# Fitting a minibinder to an ABM domain-containing protein

The site on this ABM domain-containing protein poses a mixed chemical problem: aromatic and aliphatic side chains on its helices and strands lie among acidic and basic ones. A binder has to cover the nonpolar surface without leaving buried polar groups short of partners. The starting design is a helical minibinder of 83 residues.

Target sequence: MTGSGPRDVTYRRWRLRPGVPAEAVRDLLRARIAPHYRTLDPAVELDLEQLQDAAAVLAIARWPDRTSYDRATQGPAYQAWLEAYRPILDEWDRLVEFETEWFTRGLL

Starting binder sequence: MRRLSEEEIEELYGRIEAFASIPLSYYLYRLMKEALENAGDPEERRRIRRKILKALAVVLELYPDNPAAREFVSDLREALEED

Modelled complex:
């Protein structure tokens, strides 16, 4: 018997701004972004990969299920969380620029 | 591109937050704020306009059958074409 229900995964491709090393993005994610996400949902798994043929990184978030994601983004605690996240998003924005995103659901 | 007020930007941000992800919503919000901050610089205005248009294409790709997304894209595209 297979385990839990499907996982939802978000992928986001971010272009590195000129002169910004991928290590700076990794350090910010590790120091600020990942701890902030864990206050929203301690079960979320974050990853960061550098593209080999572009000045870009792929940010990956794996959620235990869709209900967890939906619940985390509703209610009054979420607004406080967003307010606290904005300075971190400003730091992130100085390093990278959004290109695109997509969503998958695990079949296993 | 016409000048969006702070109030209009907050309203548009609320509209996109209703159907889009945090990163996509925030990116468009920041671009609109950047456009306001650079309203007097024609070259920066053109650069920001191109970025907004690219992001709106992503919105349509991700939400092709969503009337709110189509209306949002239509409204912002119209504002981008005005002086």
């Amino acid at each position: 018997m297979t385990g839990s229900g499907p996982r939802d995964v978000t992928y986001r491709r971010w272009r590195l701004r000129p002169g910004v090393p991928a290590e700076a993005v990794r350090d910010l994610l590790r120091a600020r972004i990942a701890p902030h996400y864990r206050t929203l949902d301690p079960a979320v798994e974050l990853d960061l990969e550098q593209l080999q043929d572009a000045a870009a990184v792929l940010a990956i978030a794996r959620w235990p299920d869709r209900t967890s994601y939906d619940r985390a983004t509703q209610g009054p605690a979420y607004q406080a969380w967003l307010e606290a996240y904005r300075p971190i998003l400003d730091e992130w924005d100085r390093l990278v620029e959004f290109e695109t995103e997509w969503f998958t659901r695990g079949l296993l | 591109m016409r000048r969006l007020s702070e109030e209009e930007i907050e309203e548009l941000y609320g509209r996109i937050e209703a159907f889009a992800s945090i990163p996509l919503s925030y990116y468009l919000y920041r671009l609109m704020k950047e456009a306001l901050e650079n309203a007097g610089d024609p070259e920066e205005r053109r650069r920001i306009r191109r970025k907004i248009l690219k992001a709106l294409a992503v919105v349509l790709e991700l939400y092709p059958d969503n009337p709110a997304a189509r209306e949002f894209v239509s409204d912002l595209r119209e504002a981008l074409e005005e002086d």

All structures and outcomes are computed, so they describe predicted interface quality and rest on no experiment. Each round mutates the reference, the best design so far, and is compared with it. Mutated positions always belong to the binder.

## Helix 2 and its flanks

Round 1 changes E to W at position 17 and K to N at position 51, giving a far poorer predicted binder. In the reference, E17 on helix 1 only grazes target L82, while K51 on helix 3 forms a salt bridge with target E97 despite lying near target R17. Losing that bridge may matter, but the variant cannot be placed reliably on the target, so the cause is unresolved.

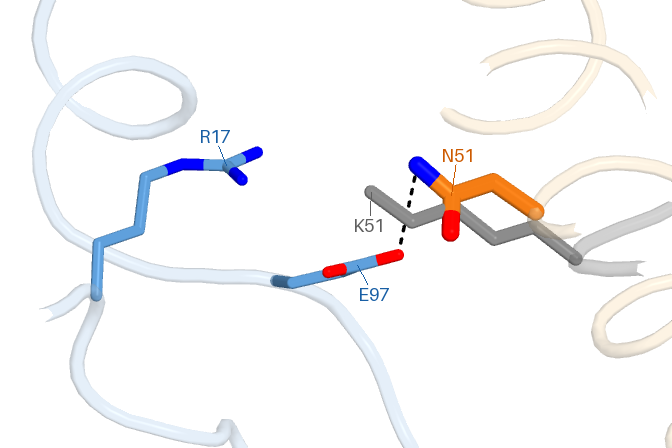
K to N at position 51 beside target R17 and E97, with the old side chain gray, the new one orange and target residues blue. Here and below, any dashes link polar atoms that lie close in one sampled model; the text follows the consensus of the predictions, so the two can differ.

Round 2 makes Y to F at position 27 and Y to K at position 29, both on helix 2. The result is inferior by the score. F27 still lies against target E97 and F98 but lacks the hydroxyl that hydrogen-bonds to E97. K29 replaces a marginal contact with a positive charge near target R86. Either the missing bond or repulsion could be responsible.

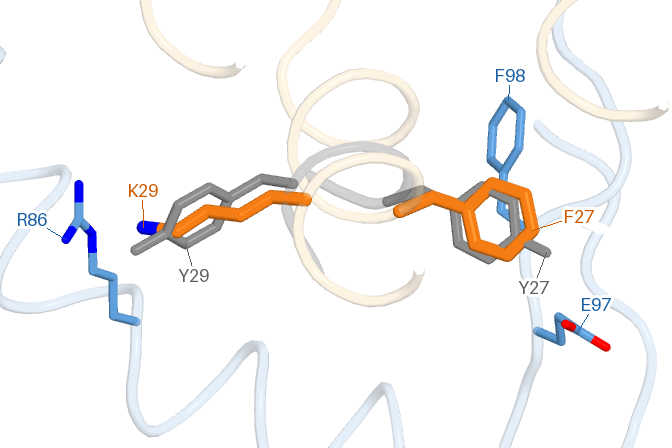
Y to F at position 27 and Y to K at position 29, with target R86, E97 and F98.

With S to Q at position 21 and R to E at position 30, round 3 is far inferior by the score. In the reference, loop residue S21 hydrogen-bonds to target E101, and R30 on helix 2 pairs with target D93. The variant yields no dependable model of the complex; crowding at the loop and an acid facing D93 are both plausible causes.

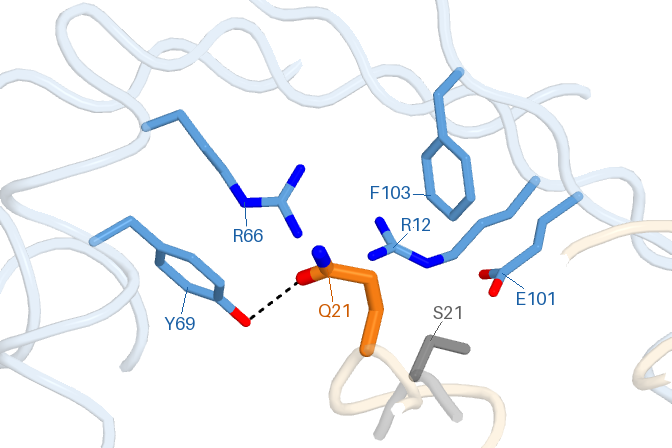
S to Q at position 21, with target R12, Y69 and E101.

Round 4 pairs R to N at position 30 with Y to R at position 63, and predicted binding is essentially unchanged. N30 trades the salt bridge with target D93 for a hydrogen bond, suggesting that a neutral polar partner suffices. Loop position 63 stays peripheral, brushing target F103. The starting design remains the reference.

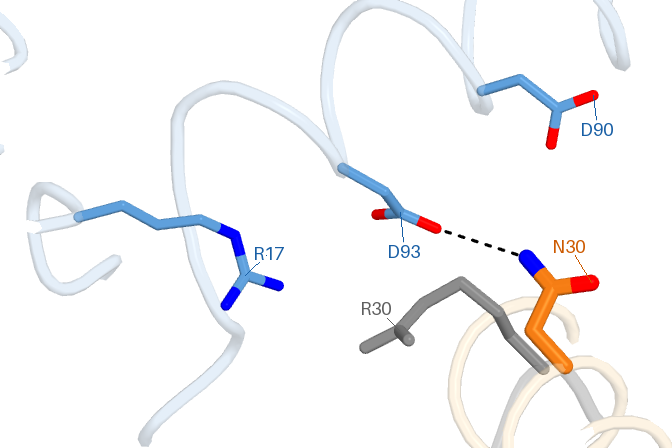
R to N at position 30, with target R17, D90 and D93.

Round 5 changes I to A at position 22 and L to V at position 76, giving a far better predicted binder. On helix 2, I22 rests against target W81 and L82, whereas A22 meets target Y85. Binder Y13 gains a hydrogen bond to target R86, and binder E17 a salt bridge to it. Position 76 on helix 4 makes no lasting target contact. The smaller alanine may let the binder settle closer, although its effect is not isolated. Both mutations carry forward.

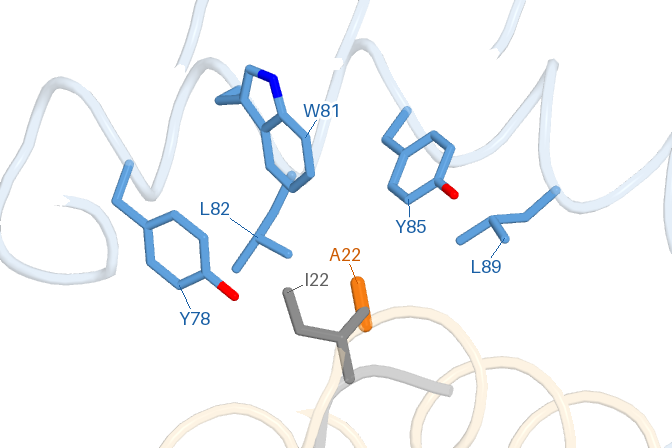
I to A at position 22, with target W81, L82 and Y85.

## The central face and helix 3

Round 6, Y to F at position 26 with L to F at position 62, is inferior by the score. F26 stays against target L89 and D90 but cannot hydrogen-bond to D90. On helix 3, L62 spans target E101, W102 and F103, while F62 keeps only W102. Binder P23 also loses contact with target Y85 and L89, so the cost may be spread across the interface.

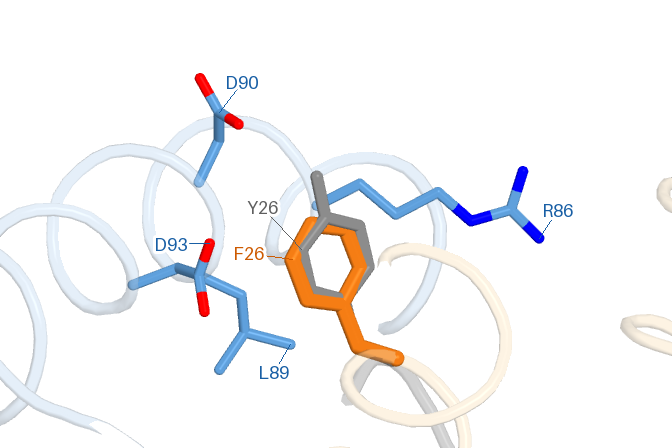
Y to F at position 26, with target R86, L89 and D90.

In round 7, L to A at position 24 and Y to R at position 27 produce a much poorer predicted binder. A24 still touches target F98. R27 forms a salt bridge with target E97 but gives up the tyrosine's contact with F98. The binder moves, losing polar bonds to target R86 and R12. Charge pairing apparently does not compensate for the reduced nonpolar bulk.

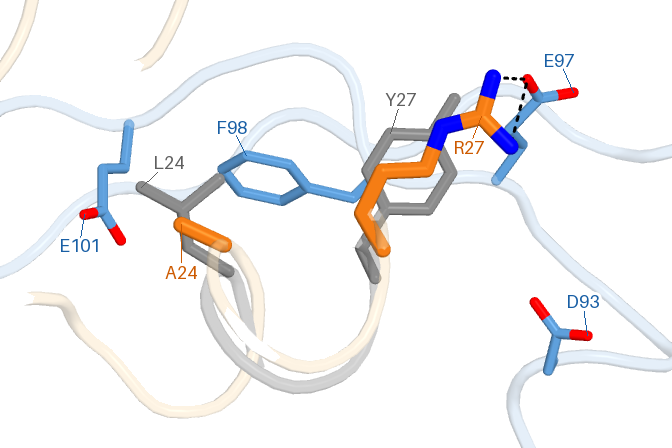
L to A at position 24 and Y to R at position 27, with target E97 and F98.

Round 8 introduces P to W at position 23 and Y to K at position 27. It is far inferior by the score, and its placement is uncertain. In the reference, P23 nestles among target R12, W14, Y85 and L89, where tryptophan may be too large. Lysine also removes the ring that meets target F98.

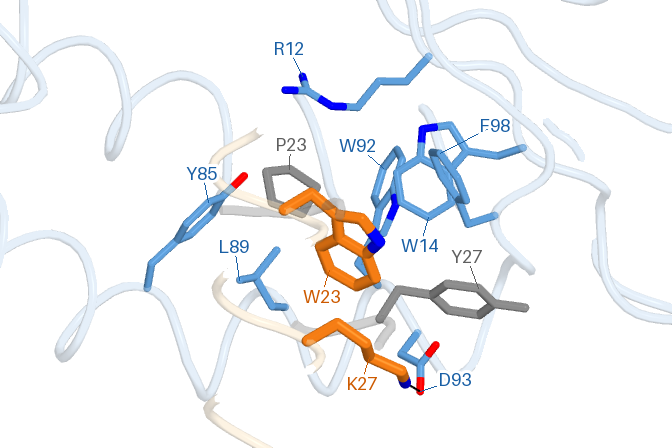
P to W at position 23 and Y to K at position 27, with target R12, W14, Y85 and F98.

Round 9 changes E to V at position 17 and P to N at position 23, yielding a far poorer predicted binder. V17 keeps contact with target L82 but loses the bridge to target R86. N23 touches target R12 and hydrogen-bonds to Y37, yet leaves W14, Y85 and L89 as the binder repositions. The new bond seems insufficient to offset these losses.

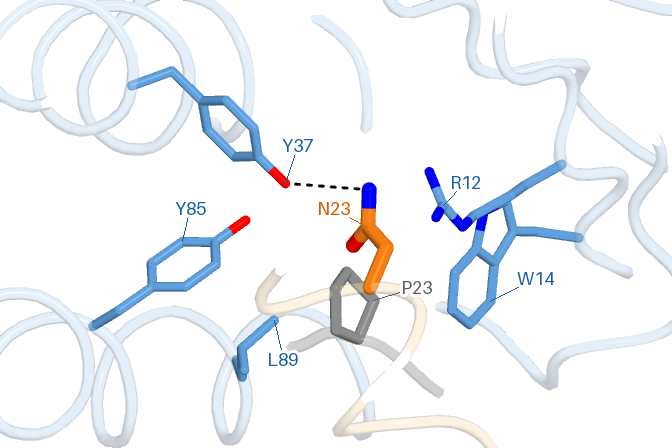
P to N at position 23, with target R12, W14, Y37 and Y85.

Y to R at position 26 and V to Q at position 58 make round 10 inferior by the score. R26 bridges to target D90 but sits near the equally positive target R86. On helix 3, Q58 hydrogen-bonds to target T100 while losing valine's contact with target F98. Binder S21 also loses its bond to target R12. Repulsion and poorer packing may outweigh the polar gains.

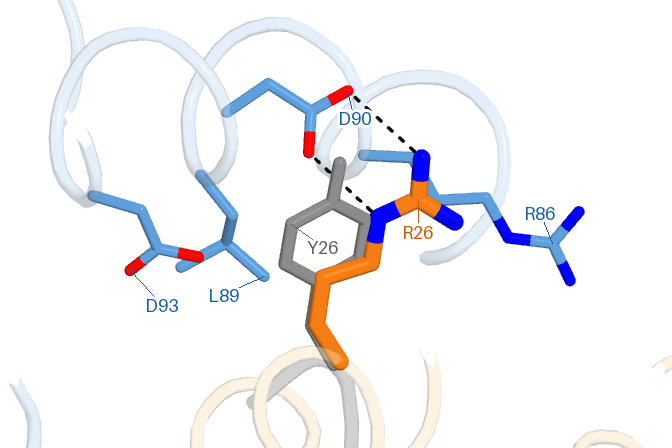
Y to R at position 26, with target R86, L89 and D90.

## The loop and helix end facing the target's strands

Round 11 makes S to R at position 21 and L to K at position 62, and the design is a far poorer predicted binder. No reliable bound arrangement emerges. In the reference, S21 hydrogen-bonds to target R12 and E101, and L62 covers target E101 to F103. Arginine could crowd and repel R12, while lysine would bring charge to a partly aromatic patch.

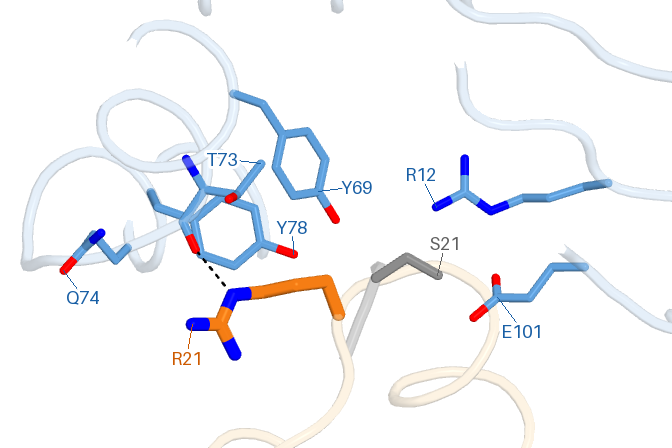
S to R at position 21, with target R12, Y69 and E101.

Round 12, S to D at position 21 with L to H at position 62, is inferior by the score. D21 bridges to target R12 and hydrogen-bonds to target Y69, but no longer bonds to E101. H62 retains leucine's contacts and adds a hydrogen bond to the backbone of target E101. These local gains do not explain the decline, though binder P23's separation from target Y85 and L89 may contribute.

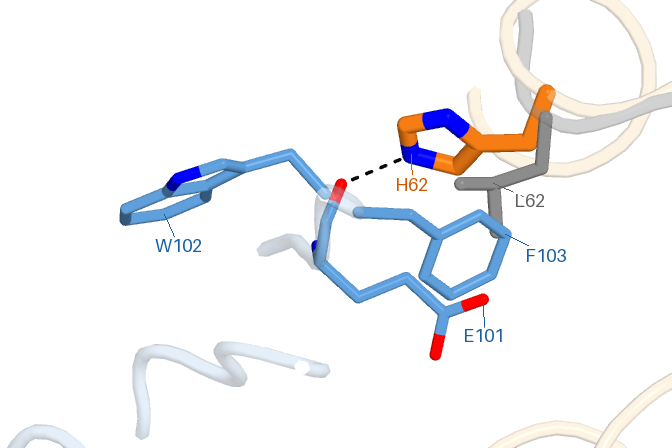
L to H at position 62, with target E101, W102 and F103.

## The pocket around target R12

Round 13 changes E to T at position 17 and P to E at position 23, and the variant is superior by the score. E23 keeps contact with target R12, W14 and Y85, adding a salt bridge to R12 and hydrogen bonds to target Y37 and Y85. T17 stays against target L82. Target R86 loses its bonds to binder positions 13 and 17 but pairs with binder E10 and Y29 instead. Glutamate plausibly has the reach and charge that asparagine lacks in this pocket, although the mutations are not tested separately. Both enter the reference.

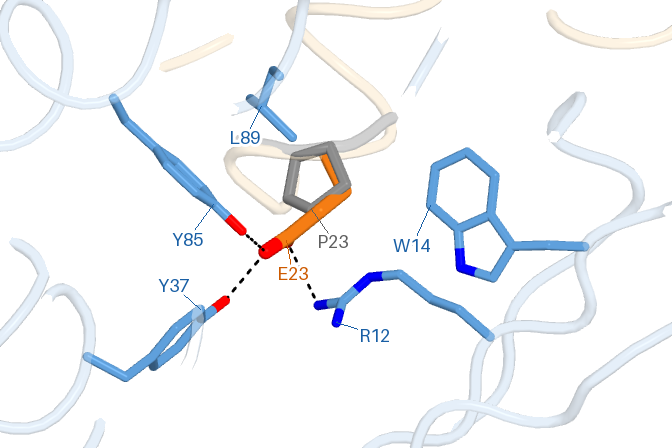
P to E at position 23, with target R12, W14, Y37 and Y85.

In round 14, E to G at position 23 and L to V at position 62 give a poorer predicted binder. Glycine only skims target R12 and W14, forfeiting the salt bridge and tyrosine bonds. V62 still meets target E101 and F103, so the emptied pocket is the likelier, though unproven, cause.

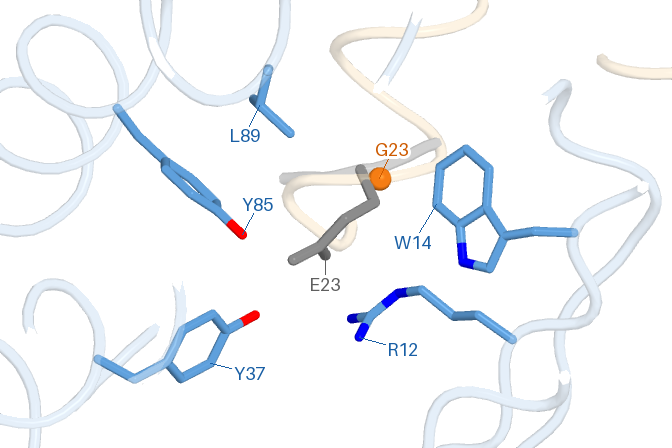
E to G at position 23, with target R12, W14, Y37 and Y85.

## The rim and outer surface

Round 15 makes R to F at position 45 and E to R at position 71, and is about level by the score. These sites on helices 3 and 4 make no persistent target contact before or after, which fits the outcome. Neither mutation is kept.

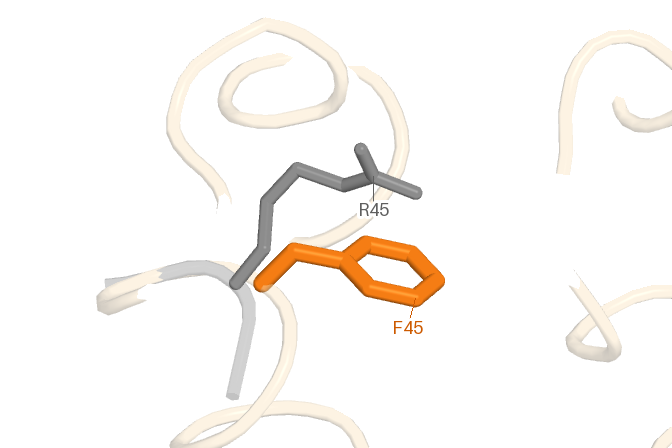
R to F at position 45, with no target residue near enough to draw.

After E to R at position 61 and D to S at position 83, round 16 is a comparable predicted binder. Previously unengaged, position 61 on helix 3 now hydrogen-bonds to target T100 and the E101 backbone, while terminal position 83 stays free. The added bonds bring no evident gain, perhaps because water competes for them, and the reference stands.

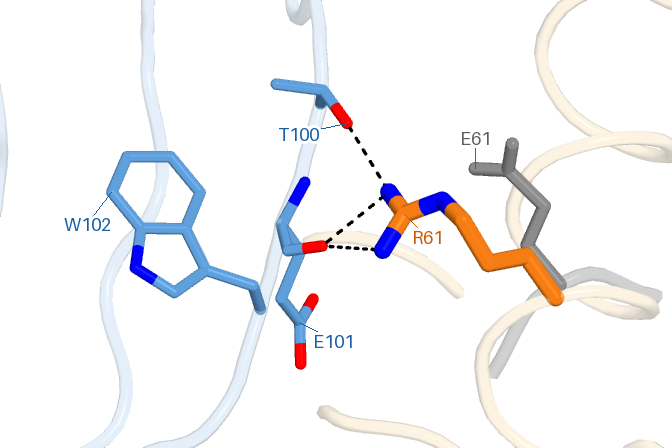
E to R at position 61, with target T100, E101 and W102.

Round 17 changes A to K at position 39 and R to A at position 49, leaving predicted binding about the same. Neither the loop site nor the helix 3 site engages the target consistently in either design, and the mutations are not retained.

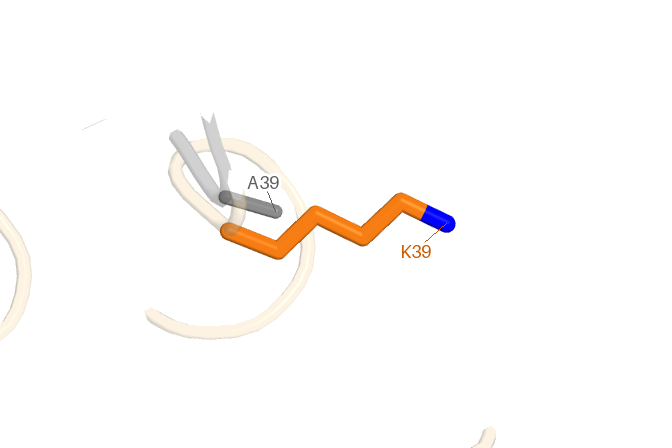
A to K at position 39, with no target residue near enough to draw.

## The interface as a whole

The best design is that of round 13, a far better predicted binder than the start. It carries E to T at position 17, I to A at position 22, P to E at position 23 and L to V at position 76.

Final binder sequence: MRRLSEEEIEELYGRITAFASAELSYYLYRLMKEALENAGDPEERRRIRRKILKALAVVLELYPDNPAAREFVSDVREALEED

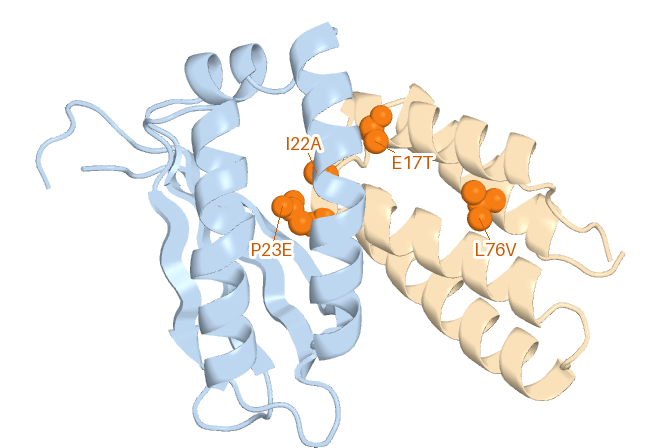
The final complex, with the target pale blue, the binder pale orange and side chains that differ from the start as orange spheres.

The predictions favor an interface centered on helix 2 and the preceding loop, though paired mutations make each preference an inference. Binder position 21 suits a small hydrogen-bonding residue between target R12 and E101, and position 22 a small nonpolar one against target W81 and Y85. Position 23 suits glutamate, which reaches target R12, Y37 and Y85. Tyrosines at 26 and 27 combine ring packing with hydrogen bonds to target D90 and E97.

Around this center, the favored design keeps aliphatic V58 and L62 against the target's strands, pairs binder K51 with target E97, and offers acidic or hydroxyl partners to target R86. The predictions disfavor long side chains at 21, tryptophan, asparagine or glycine at 23, replacement of either central tyrosine, and new positive charge near target R12 or R86. Extra polar bonds are not expected to help when they come at the expense of packing.